Q: The target is large ribosomal subunit protein uL23m from Oomycota: MVWNRLKFPNMAITFMGKNARTRLRDNQYVFRVEPNYTKHEIKEYLTKVYNLPVVKVNTMNYEGKFKRAFRGKYVYKEKDFKKAIVTVKE

The starting binder is a nanobody: QVKLEESGGGLVQAGGSLRLSCAASGRTDSLFAMGWFRQTPGKERELVAAIILVFGVTHYADSVKGRFTISRDNAKSTVYLQMNSLKPEDTAVYYCAAIDRSLRIDYWGPGTQVTVSS

Backbone model:
């Protein structure tokens, strides 16, 4: 349903809203993306696909956490991700 | 997980107004954006208006800019499309749609007919 007039590479991006662990201004929001995307690609994607008035993007890489399943019998690693703090026009 | 229901469609004379409503139910806190598409027979479905819920950012097709206004209630569970100065060319089935926070298209309403007579 997004603005599909422009087709972009499939960026795996998730809107996280306001992350309580990070003090954010009212015009800042958190997204998660694949680690291989640059802040410039994230800005272009959000601007072109969603028409968000992005001023800047700051990024941080995080390692995925190890998790237990089936009463601790199996251990798996969640995927790494990049956290993007997106600043938009007020 | 999310259900969309449109209302407010119908028959109106050219120059008139209608207000469409789209009520979202279920896990509505997981939504990123909501919007309206329309489709006429023999044509592709086109975006009419959209709102990015948290940001309040709106987008309009050029053909409706200045005549249509998308808005939402304070709880973000209902969006509205105020359609003014209607033209026969606005006749279509209007669909409500929503995107979840993974930014993939997941939800569509059944559609509501809008007919503008001359």
């Amino acid at each position: 349903m997004v603005w599909n007039r422009l087709k972009f590479p499939n960026m795996a991006i998730t809107f996280m809203g306001k992350n309580a662990r990070t003090r954010l201004r009212d015009n800042q929001y958190v997204f998660r993306v694949e680690p291989n995307y640059t802040k410039h690609e994230i800005k272009e994607y959000l601007t072109k696909v969603y028409n968000l008035p992005v001023v800047k993007v700051n990024t941080m890489n995080y390692e995925g956490k190890f998790k237990r399943a089936f009463r601790g019998k199996y251990v798996y690693k969640e995927k790494d991700f990049k956290k993007a703090i997106v600043t938009v026009k007020e | 997980q999310v259900k969309l229901e449109e209302s407010g469609g119908g028959l109106v004379q050219a120059g008139g107004s209608l207000r469409l409503s789209c009520a979202a139910s279920g896990r509505t806190d997981s939504l990123f954006a909501m919007g309206w598409f329309r489709q006429t027979p023999g044509k592709e479905r086109e975006l009419v208006a959209a709102i990015i819920l948290v940001f309040g950012v709106t987008h309009y097709a050029d053909s409706v800019k200045g005549r249509f206004t998308i808005s939402r209630d304070n709880a973000k569970s209902t969006v509205y499309l105020q359609m003014n100065s209607l033209k026969p060319e606005d006749t279509a089935v209007y669909y409500c749609a929503a995107i979840d926070r993974s930014l993939r298209i997941d939800y569509w309403g059944p559609g509501t007919q809008v007919t503008v007579s001359s």

Where do they meet?

A: Numbering sequentially along each chain, binder F32, I52, F55 and L103 cover a hydrophobic patch including target I13, F15, Y29, F31, Y50 and L52. Binder R101 pairs backbones with target F15, while binder L47 and A50 meet target W3. All structures and outcomes here come from computation, not measurement. Each mutant builds on the best design so far, the reference.

Q: Take V to I at position 54, in CDR2, where valine touches target F15 and Y29. Is this mutant a poorer binder?

A: Yes, it is predicted to be poorer. Isoleucine touches the same rings, so the contacts don't explain the loss.

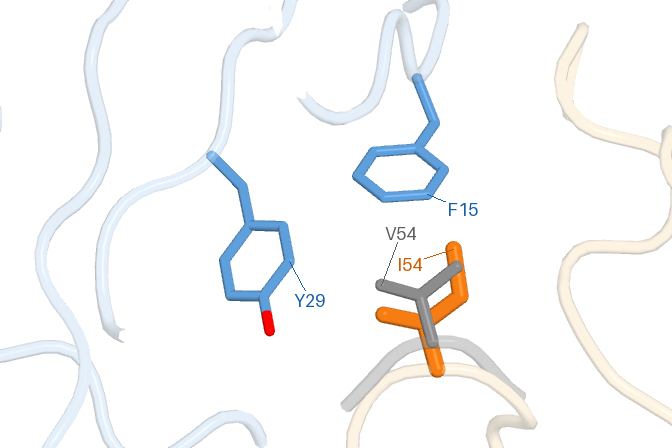
V to I at position 54 beside target F15 and Y29, with the old side chain gray, the new orange and the target blue. The close-ups each come from a single predicted structure, whose polar contacts are dashed; only those that persist from model to model count as bonds in the text.

Q: Consider F to R at 55, L to V at 103 and I to M at 105. F55 contacts target F15, Y29, F31, L52 and V88, L103 meets target I13 and Y50, and I105 has no steady partner. Tighter or looser?

A: Far looser, as modelled, with no reliable placement. Putting charge into a hydrophobic patch is a plausible cause, though not isolated.

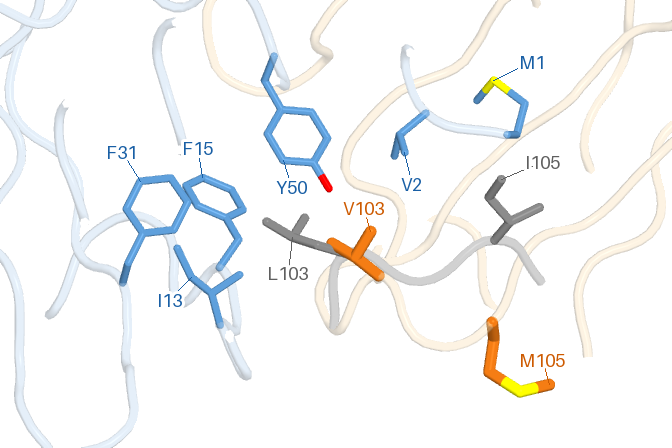
L to V at 103 and I to M at 105, overlaid on the earlier pose near target M1, I13 and Y50.

Q: Neither G35 nor I105 holds the target steadily. Is G to Q at 35 with I to R at 105 an improvement?

A: No, a predicted regression, and the pose is uncertain. Glutamine might crowd the nanobody's own fold.

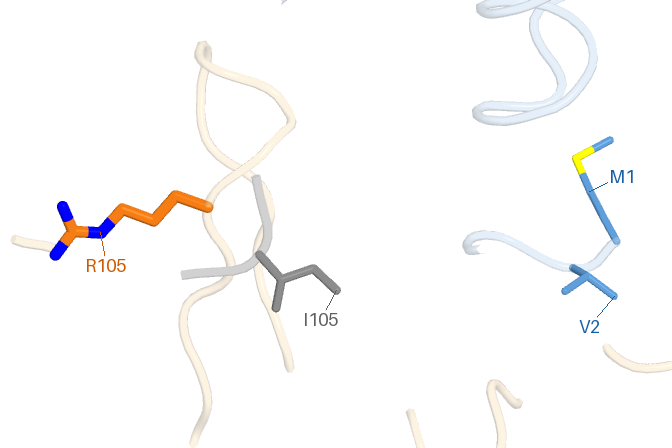
I to R at 105 near target M1 and V2.

Q: A33 in CDR1 has no steady contact, and S102 in CDR3 grazes target I13 and T14. How would A to E at 33 with S to T at 102 fare?

A: Better, by prediction, making this the reference. E33 lies against target W3 and forms a salt bridge with target R5, while T102 still only grazes. The charge pairing may help, but the edits aren't separated.

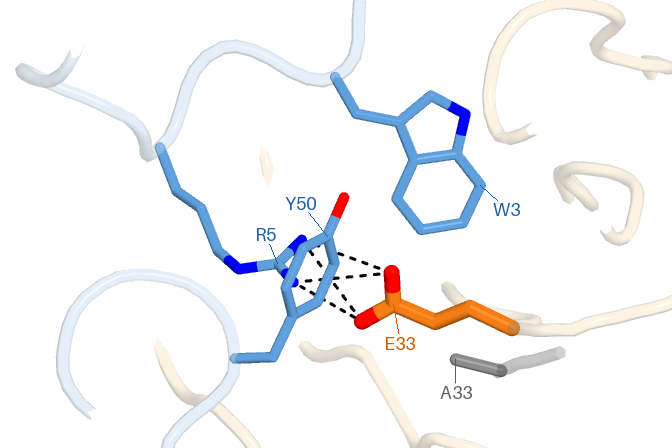
A to E at 33 with target W3, R5 and Y50.

Q: Would T to N at 102 with L to Y at 103 bind less well? T102 brushes target I13 and T14, and L103 rests on target I13 and Y50.

A: Yes, far less well in the prediction, which finds no convincing pose. Tyrosine may be too bulky there.

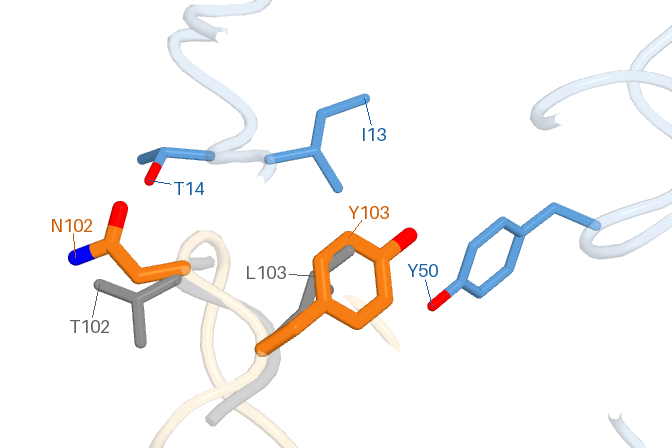
T to N at 102 and L to Y at 103, overlaid on the earlier pose by target I13, T14 and Y50.

Q: In which direction does L to M at 103 alone push binding, at that same contact with target I13 and Y50?

A: Upward, as computed, and M103 joins the reference. The partners are unchanged, so the flexible, unbranched chain probably fits between them better.

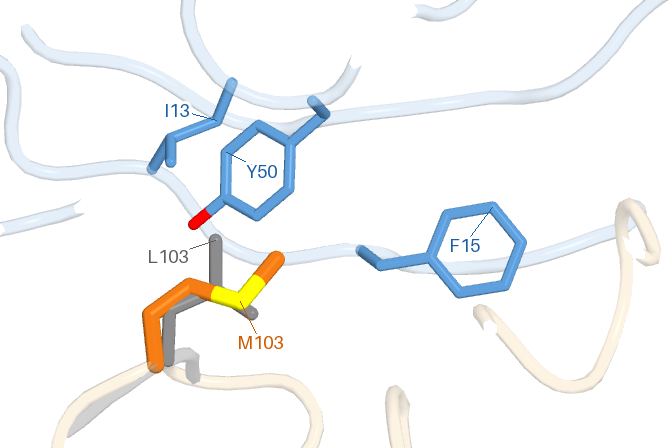
L to M at 103 among target I13, F15 and Y50.

Q: Binder A50 touches target W3, and M103 touches target I13 and Y50. Does A to Y at 50 with M to L at 103 make a poorer binder?

A: Yes, a far poorer one by prediction. The new tyrosine meets target W3 and hydrogen-bonds to target N51, while leucine keeps methionine's partners. Undoing M103 likely costs something, and the ring may add crowding.

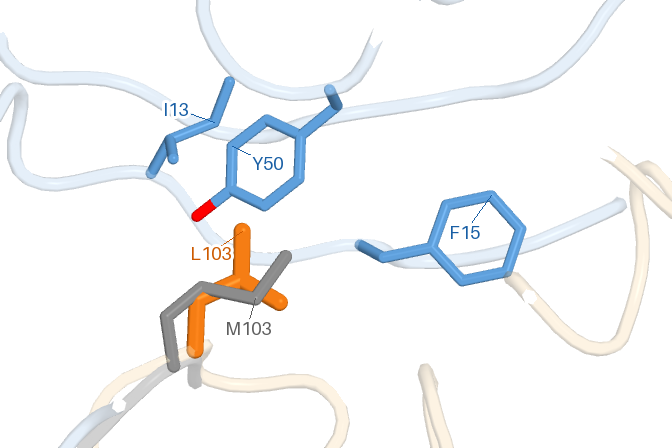
M to L at 103 among target I13, F15 and Y50.

Q: Take F to A at 32, F to G at 55 and R to S at 104. F32 contacts target F15 and Y50, F55 covers the hydrophobic patch, and R104 lacks a steady partner. Tighter or looser?

A: Predicted to be much looser, without a dependable pose. Removing both rings presumably hollows out the interface.

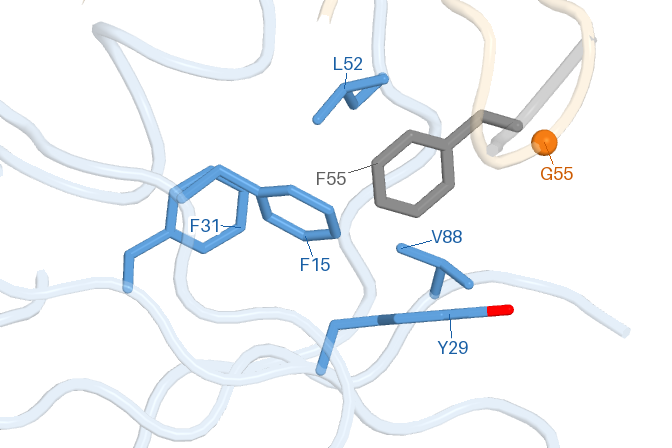
F to G at 55, overlaid on the earlier pose against target F15, Y29, F31, L52 and V88.

Q: With F32 on target F15 and Y50, and G35 just reaching target W3, is F to M at 32 plus G to P at 35 an improvement?

A: No, a large computed regression, leaving the placement unclear. Losing the ring could hurt, as could proline distorting the strand.

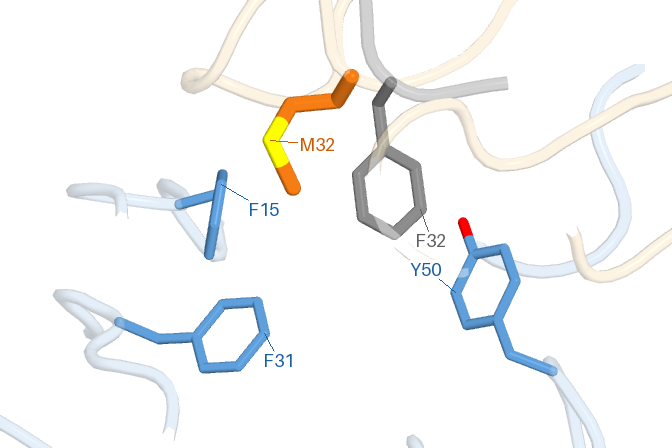
F to M at 32 near target F15, F31 and Y50.

Q: How would A to Y at 98, I to M at 99 and M to F at 103 fare? A98 grazes target W3, I99 leans on it, and M103 meets target I13 and Y50.

A: Far worse, the predictions say. Those contacts persist, and others appear, including binder H59 on target N51, though binder A97 loses target W3. The contacts give no clear explanation, but a ring may fit poorly at 103.

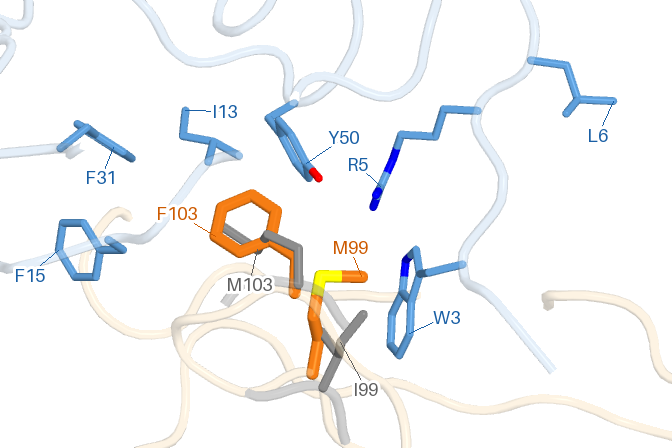
I to M at 99 and M to F at 103 with target W3, I13 and Y50.

Q: V54 touches target F15 and Y29, and I99 touches target W3. Would V to N at 54 with I to V at 99 bind less well?

A: Yes, less well as modelled. V99 keeps its contact, but N54 loses target Y29 and binder E33 loses its salt bridge. Either loss could matter.

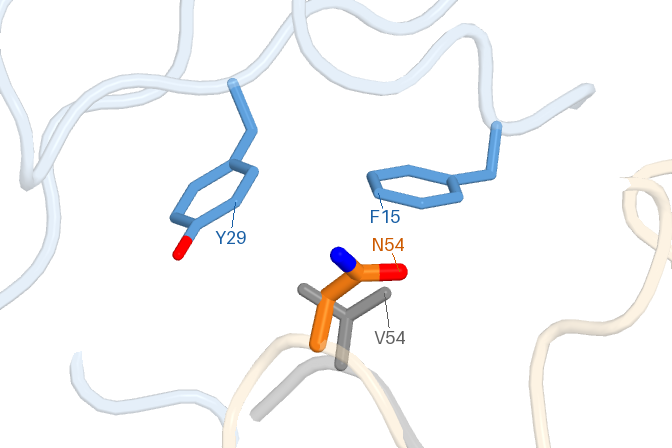
V to N at 54 beside target F15 and Y29.

Q: Consider V to T at 54, H to Q at 59 and R to N at 101. V54 sits on target F15 and Y29, H59 skims target R5, and R101 pairs backbones with target F15. Which way does binding move?

A: Upward, by prediction, and all three edits enter the reference. T54 and N101 preserve those contacts, while Q59 hydrogen-bonds to target R5. That bond may help, and threonine keeps valine's branched shape, but no single edit can be credited.

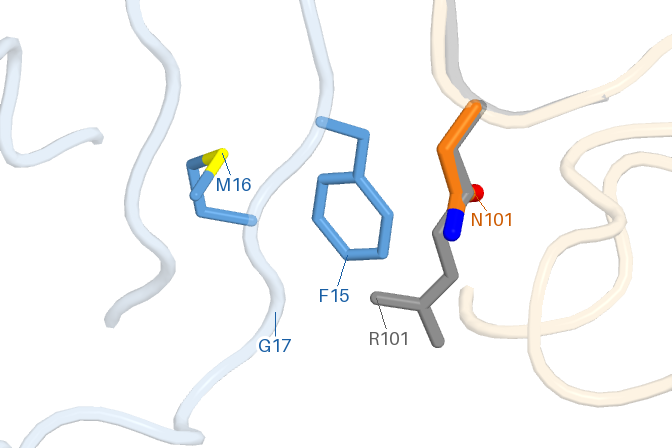
R to N at 101 alongside target F15, M16 and G17.

Q: T54 meets target F15 and Y29, and M103 meets target I13 and Y50. Is the mutant with T to S at 54 and M to Q at 103 poorer?

A: Yes, predicted to be far poorer. S54 loses target Y29, Q103 trades its packing for a hydrogen bond to target Y50, and binder E33 leaves target W3. A polar bond apparently cannot replace the nonpolar contact.

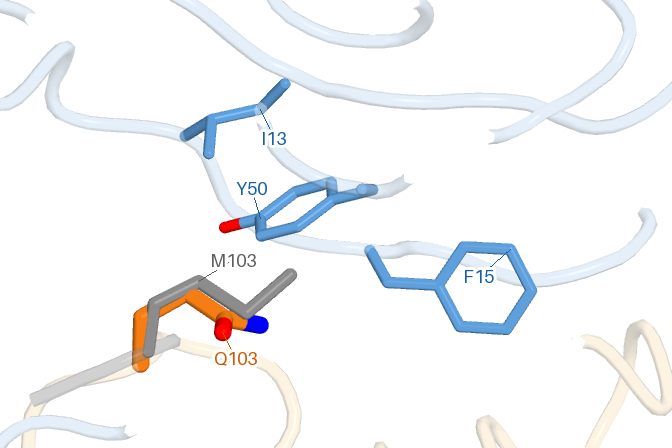
M to Q at 103 among target I13, F15 and Y50.

Q: A98 brushes target W3, and N101 pairs with target F15. Is A to V at 98 with N to K at 101 tighter or looser?

A: Looser, as computed. Both positions keep their contacts, but binder F55 loses target F31, perhaps reflecting a small shift in the pose.

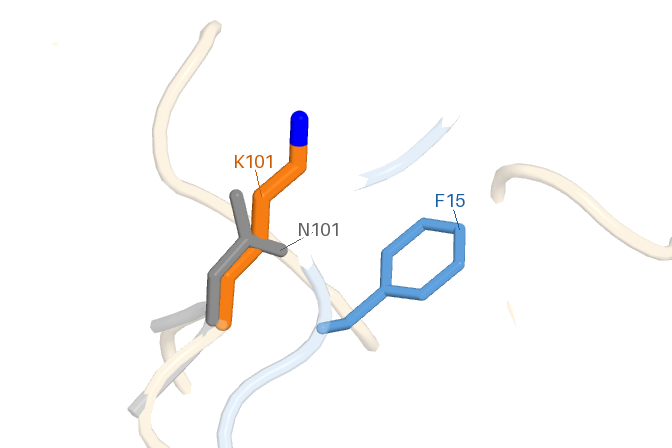
N to K at 101 beside target F15.

Q: Is I to N at 99, where isoleucine leans on target W3, an improvement?

A: No, predicted binding is neither better nor worse, so I99 stays. Asparagine also lies against that tryptophan, suggesting this position tolerates polarity.

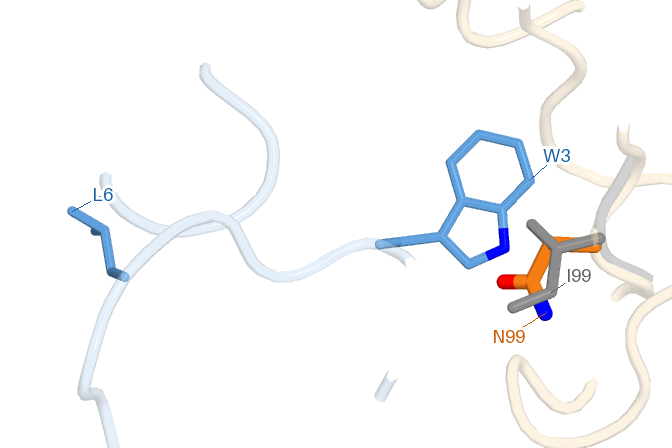
I to N at 99 near target W3 and L6.

Q: How would F to K at 32 fare, replacing the ring against target F15 and Y50?

A: It is expected to fare far worse, with no trustworthy pose. This lone edit suggests that a charged chain cannot substitute for a ring among these aromatics.

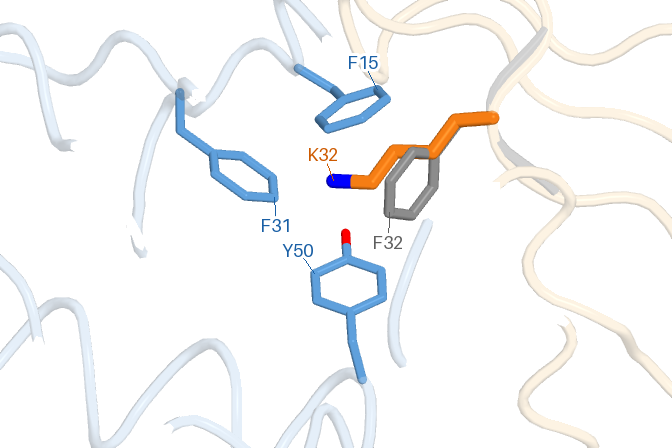
F to K at 32, overlaid on the earlier pose by target F15, F31 and Y50.

Q: Would T to V at 54, N to L at 101 and T to S at 102 bind less well? T54 touches target F15 and Y29, N101 pairs with target F15, and T102 skims target I13 and T14.

A: Yes, far less well by prediction. Those contacts survive, binder Q59 gains target V49 and N51, and target F31 passes from binder F55 to M103. The interface seems to shift, but that hardly explains so large a loss.

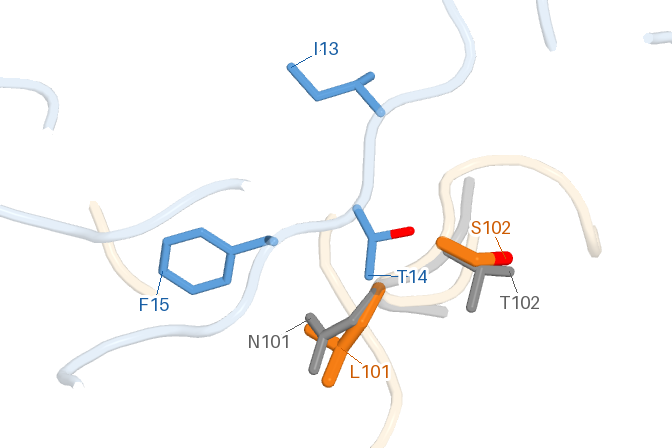
N to L at 101 and T to S at 102 along target I13, T14 and F15.

Q: Which design comes out best overall?

A: The one carrying E33, T54, Q59, N101, T102 and M103, predicted to bind far better than the start, with a confidently modelled interface: QVKLEESGGGLVQAGGSLRLSCAASGRTDSLFEMGWFRQTPGKERELVAAIILTFGVTQYADSVKGRFTISRDNAKSTVYLQMNSLKPEDTAVYYCAAIDNTMRIDYWGPGTQVTVSS

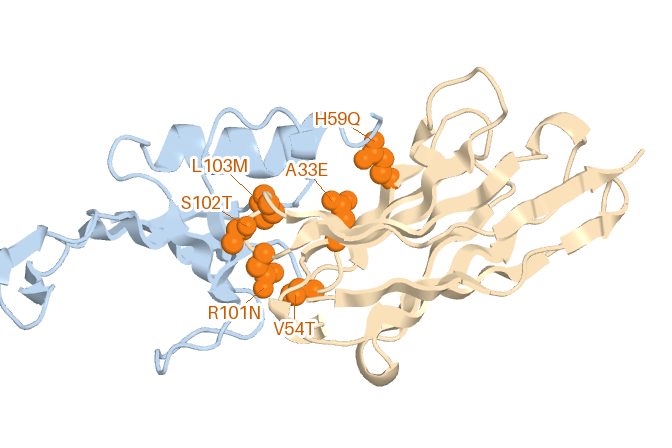
The final complex, with the target pale blue, the binder pale orange and side chains that differ from the start as orange spheres.

Q: What does this target want from a binder?

A: The predictions favor phenylalanines at binder 32 and 55 over the patch around target F15, and methionine at 103 against target I13 and Y50. They favor a small branched residue at 54 that reaches target Y29, and the best design pairs N101 with the backbone of target F15. Binder E33 and Q59 give target R5 polar partners, while binder F37, A97 and I99 surround target W3, with asparagine tolerated at 99. They disfavor lysine at 32. Judging from combined edits, they also argue against losing the ring at 55, aromatic or polar residues at 103, and replacing binder G35.